Changes to a minibinder against a Eubacteriales sirtuin-type deacetylase

The binder covered a surface of helices and loops on a deacetylase sirtuin-type domain-containing protein from Eubacteriales. Aromatic and aliphatic side chains lay there among charged ones, facing the binder's three helices.

Target sequence: MKDNSREEIQKIRENIKEAELVLVGIGEEFGLKEADGRFKKEEYEVRMAAYQGLQRLLRNKNYFVVTLCTDGMIRQAGLKDERIVEPCGSYYHLQCANKCTDTITVPDEDLQKKIKGMFQGREEKKNIERDLPVCGQCGKKLIWNTIETENYAEEGYLEQWKAYTKWLQGTVNHKVCLLELGTGMKFPTVIRWPFEKITYFNNKSLLIRVHSRLFQTTEEIKDRSTGIEYNPVEFVKELSIEA

Starting binder: MEEDDAEKAFQAIFIAMIMFGDGDDEEIRQAKENGEYTEEEEEKEKRFLRRKFRHLLSFILSL

All structures were computed, and every effect on binding was judged from a prediction model's assessment of the interface, not measured. Below, residues numbered up to 63 are the binder's, and all higher numbers are the target's. Each variant was made from the baseline, the best design at that point.

1. F10W+E27Y replaced Phe10, which grazed Val172, and Glu27, which formed salt bridges with Arg192 and Arg209 and a hydrogen bond with Trp193. Predicted binding was far weaker, and the starting design remained the baseline. The variant could not be placed reliably on the target. Losing the carboxylate was a plausible cause, though Trp10 may have contributed.

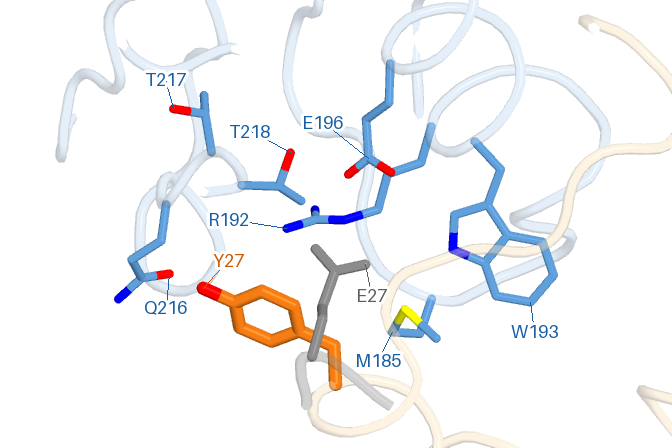
E27Y near Arg192, Trp193 and Glu196, with the old side chain gray, the new one orange and target residues blue. Throughout, dashed lines are the polar contacts of just the one model drawn; the text counts only contacts that most of the models share.

2. F48A+L49Y changed the third helix, where Phe48 rested against Ile147 and Val190, and Leu49 against Thr189. Predicted affinity hardly moved, so neither change was kept. Neither new residue held a steady target contact, suggesting that the original hydrophobic contacts were dispensable.

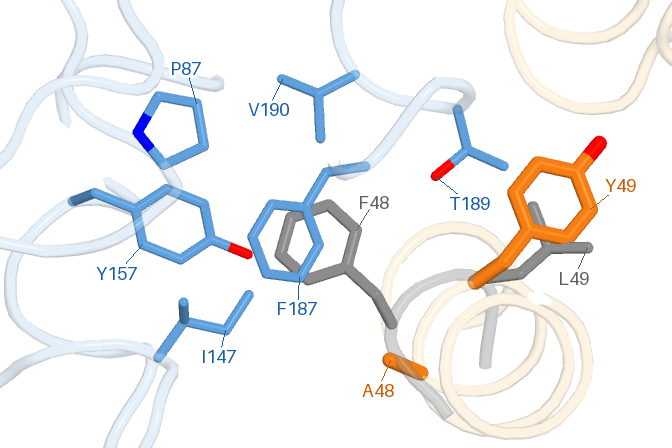
F48A+L49Y beside Ile147, Thr189 and Val190.

3. E41Q+F48Y altered Glu41, the salt-bridge partner of Lys186, and Phe48 on Ile147 and Val190. With predicted binding about the same, the baseline stood. Gln41 hydrogen-bonded to the Met185 backbone, perhaps offsetting the lost charge pair, while Tyr48 preserved the ring's contacts.

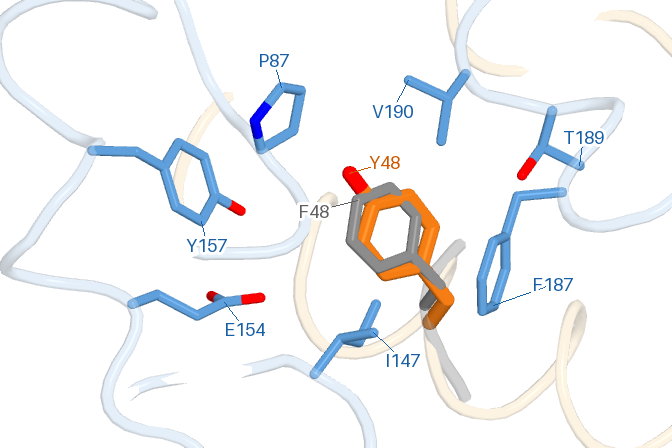
F48Y among Ile147, Phe187 and Val190.

4. G21A+E45P replaced Gly21, lightly touching Trp193 and Lys197, and Glu45, which lay along Phe187, Pro188 and Thr189 and hydrogen-bonded to that loop. The pair was predicted to impair binding and was dropped. Ala21 packed against Trp193, Pro194 and Lys197, but Pro45 reached only Thr189. Proline lacks a hydrogen-bonding side chain and strains helices, which may have outweighed the added packing.

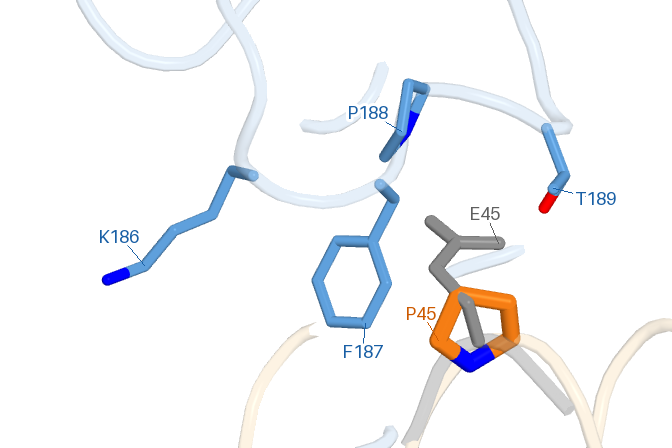
E45P beside Phe187, Pro188 and Thr189.

5. E36Y+K52F removed two charges: Glu36 had paired with Arg213 and touched Leu214, while Lys52 had leaned on Trp161 and hydrogen-bonded to the Thr189 backbone. Predicted affinity was lower, and the baseline held. Tyr36 lay against Arg213 and Leu214, and Phe52 against Tyr157 and Trp161. His55 lost its hold on Tyr157, so the new ring at 52 may have crowded its neighbor.

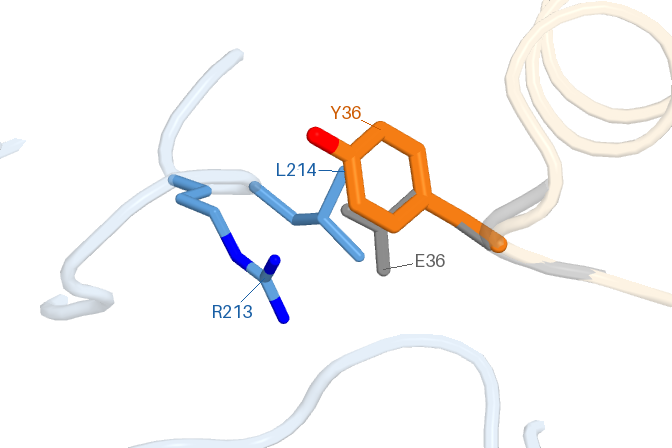
E36Y with Arg213 and Leu214.

6. F14W+E36P enlarged Phe14, which sat on Val172, and replaced Glu36 in the loop facing Arg213 and Leu214. The variant was discarded because predicted binding was much weaker. Trp14 reached Leu168 as well as Val172, but Ile15 lost Leu168, and Pro36 only brushed the target. Crowding along the first helix or a stiffened loop could have been responsible.

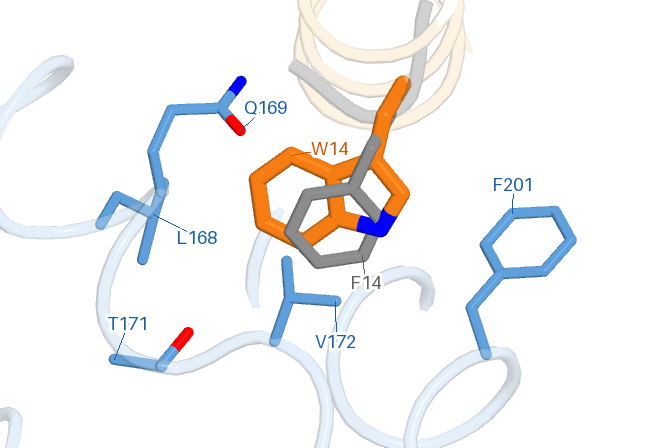
F14W near Leu168, Val172 and Phe201.

7. I18D+R51N changed Ile18, nestled against Pro194 and Ile198, and Arg51, salt-bridged to Glu154. Predicted affinity was far lower, and neither change was retained. Asp18 contacted Lys197 instead, Phe14 and Ile15 lost some of their contacts, and Asn51 hydrogen-bonded to Glu154. A carboxylate probably suited the hydrophobic patch poorly, since burying a charge is costly.

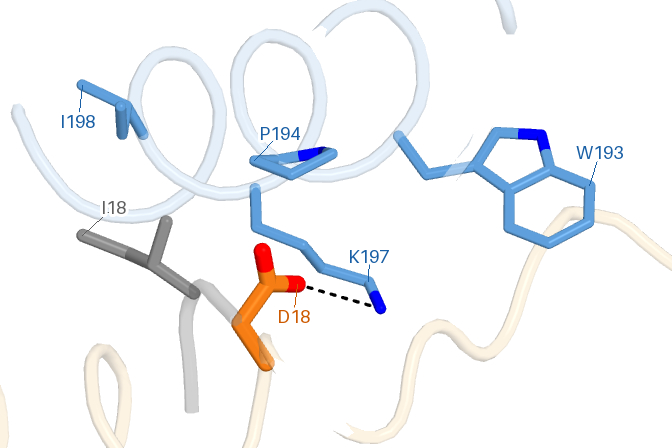
I18D beside Pro194, Lys197 and Ile198.

8. E45D+F48M shortened Glu45, on the loop from Phe187 to Thr189, and replaced Phe48, on Ile147 and Val190. Predicted binding was stronger, and both changes entered the baseline. Asp45 hydrogen-bonded to the backbone and side chain of Thr189, while Met48 touched Pro87, Phe187 and Val190. A shorter acid and a flexible neighbor may have fitted this loop more closely, though their effects were not separated.

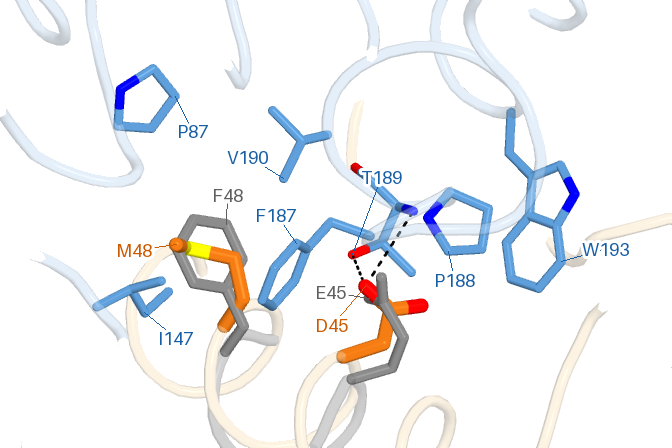
E45D+F48M with Pro87, Phe187, Thr189 and Val190.

9. D22A+E36Y replaced Asp22, whose backbone hydrogen-bonded to Lys197, and Glu36, next to Arg213 and Leu214. Predicted affinity was essentially unchanged, so the baseline stayed. Ala22 kept the backbone bond, which needs no acidic side chain. Tyr36 packed against both partners and hydrogen-bonded to Arg213, apparently a fair exchange for the salt bridge.

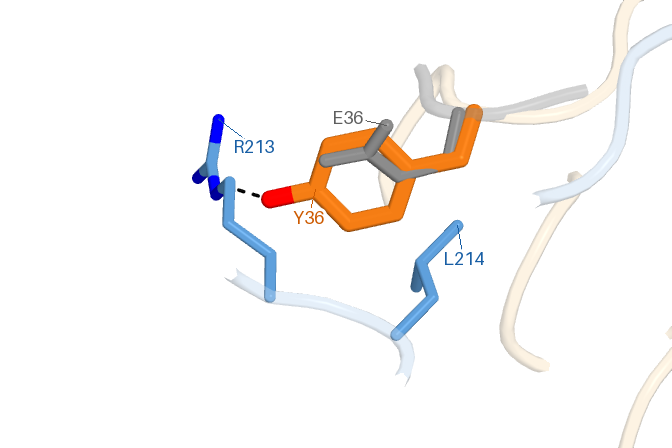
E36Y facing Arg213 and Leu214.

10. E36Y+Y37M changed adjacent loop residues: Glu36, by Arg213 and Leu214, and Tyr37, on Met185 and Pro188. Together they were predicted to improve binding and were carried forward. Both new residues packed against the same partners as before, while Lys44 moved from Phe187 to Ile147, hydrogen-bonding to its backbone. Tyr36 had brought no gain alongside D22A, so Met37 or the combination may have let the binder settle differently.

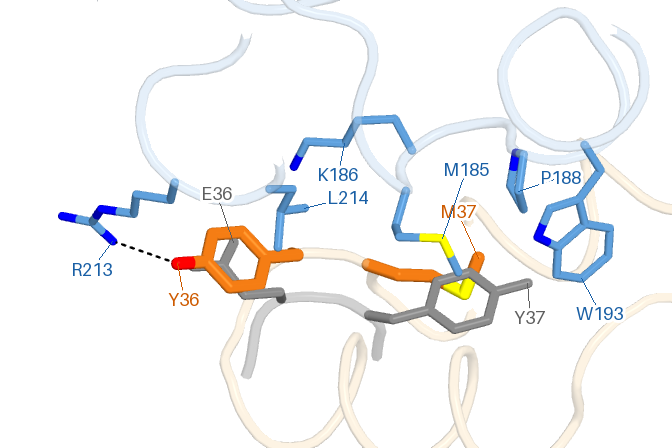
E36Y+Y37M near Met185, Pro188, Arg213 and Leu214.

11. I18W+D22Q altered Ile18, then touching Pro194, Lys197 and Ile198, and Asp22, backbone-bonded to Lys197. Weaker predicted binding left the baseline in place. Trp18 found no consistent partner, Gln22 merely grazed Trp193, and other first-helix contacts disappeared. The indole was probably too large for the space isoleucine had filled.

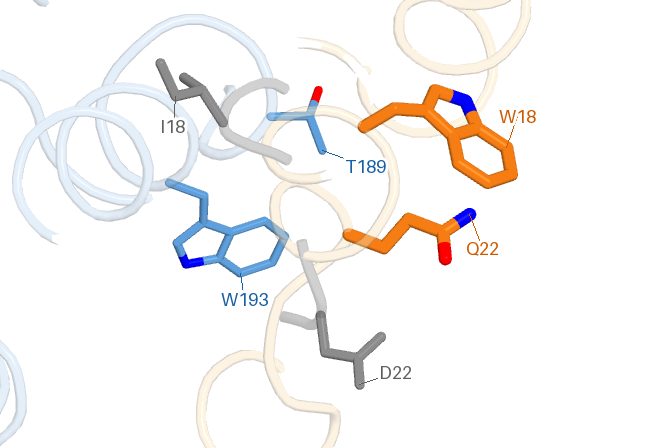
I18W+D22Q with Thr189 and Trp193, the old binder superimposed on the new pose.

12. K44R+M48K replaced Lys44, hydrogen-bonded to the backbones of Ile147 and Glu148, and Met48, by then against Ile147 and Phe187. These changes were predicted to impair binding severely and were set aside. Arg44 scarcely reached Phe187, while Lys48 bonded to the backbones of Ile147 and Thr149. Tyr36, Met37 and Glu41 each lost packing, suggesting that relocating the lysine had shifted the binder.

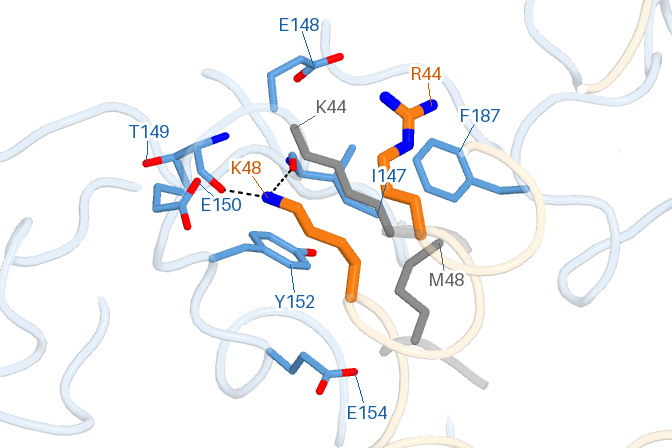
K44R+M48K beside Ile147, Glu148, Thr149 and Phe187.

13. E27Y+G35Q changed Glu27, which engaged Met185, Arg192 and Trp193, and Gly35, in faint contact with Lys186. Predicted affinity was much lower, and the baseline was retained. No trustworthy bound arrangement emerged. The parallel with variant 1 implicated E27Y, through lost charge or added bulk, although it was never tried alone.

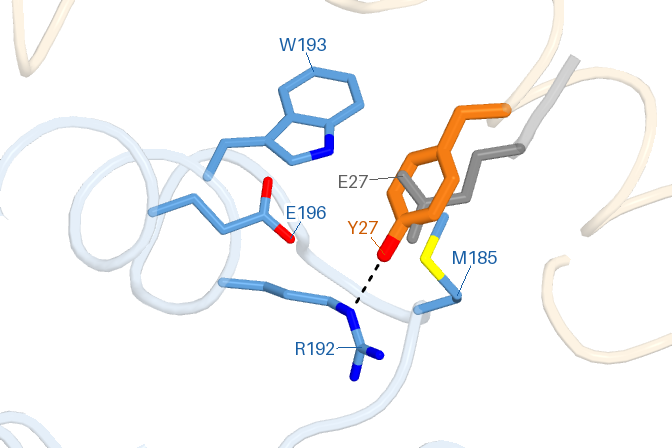
E27Y among Met185, Arg192, Trp193 and Glu196.

14. I18V+Y36L trimmed Ile18, on Pro194, Lys197 and Ile198, and Tyr36, on Arg213 and Leu214. Predicted binding stayed about level, and the pair was not adopted. Val18 retained the same partners, while Leu36 kept only Leu214. A smaller branched hydrophobe seemed sufficient at 18.

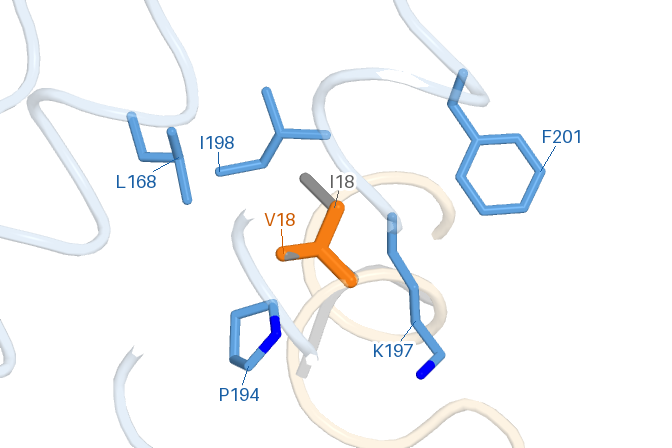
I18V near Pro194, Lys197 and Ile198.

15. M19F+H55R replaced Met19, lying against Trp161, Tyr164 and Pro194, and His55, then touching only Leu158. Higher predicted affinity made this variant the baseline. Phe19 kept methionine's partners and added Thr165 and Leu168. Arg55 stayed on Leu158 and formed a salt bridge with Glu154, which Arg51 also regained. Fuller packing, better charge pairing or both could explain the gain.

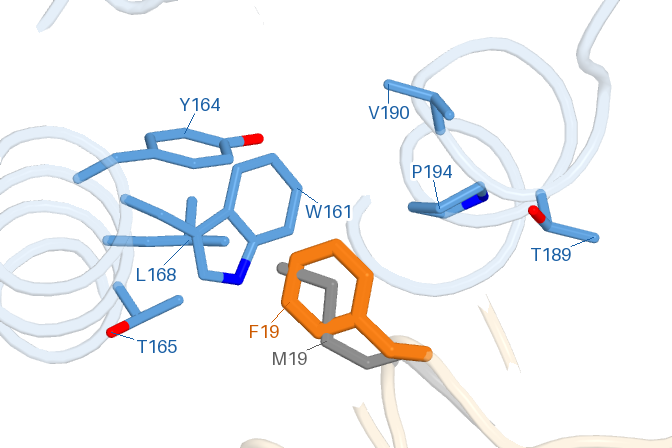
M19F among Trp161, Tyr164, Thr165, Leu168 and Pro194.

16. G21T+K52N changed Gly21, just reaching Lys197, and Lys52, resting on Trp161. Predicted binding was far weaker, so neither was kept. Thr21 packed against Lys197, but Asn52 only skimmed Tyr157 and Trp161. Asparagine was perhaps too short to cover the indole, and threonine may have restricted a loop shape that glycine allowed.

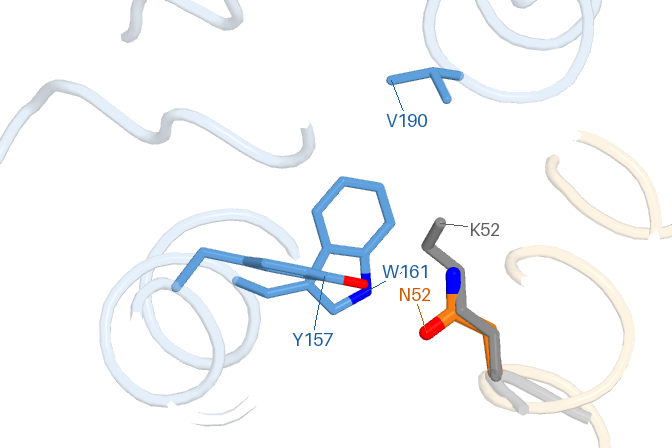
K52N beside Tyr157, Trp161 and Val190.

The best design overall was variant 15, carrying M19F+E36Y+Y37M+E45D+F48M+H55R. Its predicted binding was far stronger than that of the start, and its interface was modelled with confidence.

Final binder: MEEDDAEKAFQAIFIAMIFFGDGDDEEIRQAKENGYMTEEEEEKDKRMLRRKFRRLLSFILSL

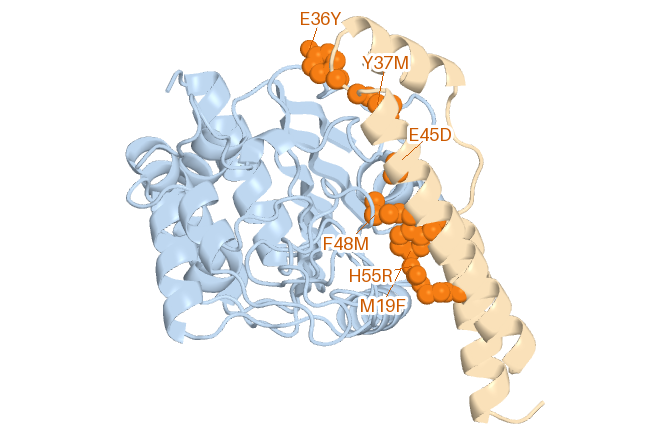
The final complex, with the target pale blue, the binder pale orange and side chains that differ from the start as orange spheres.

On the first helix, the predictions favored hydrophobic side chains matched to the available space: isoleucine or valine at 18, against Pro194 and Ile198, and phenylalanine at 19, against Trp161 and Tyr164. Around these, they favored Glu27 facing Arg192, Asp45 bonded to Thr189, Lys44 reaching the Ile147 backbone, Lys52 on Trp161 and Arg55 facing Glu154. Tyrosine or leucine suited 36 beside Met37, and 48 tolerated several uncharged residues. Every gain came from paired changes, so individual credit remained uncertain. With the same caveat, the predictions disfavored tyrosine at 27, an acid or a bulky ring at 18, proline at 36 or 45, K44R+M48K, and replacing Gly21 or Lys52.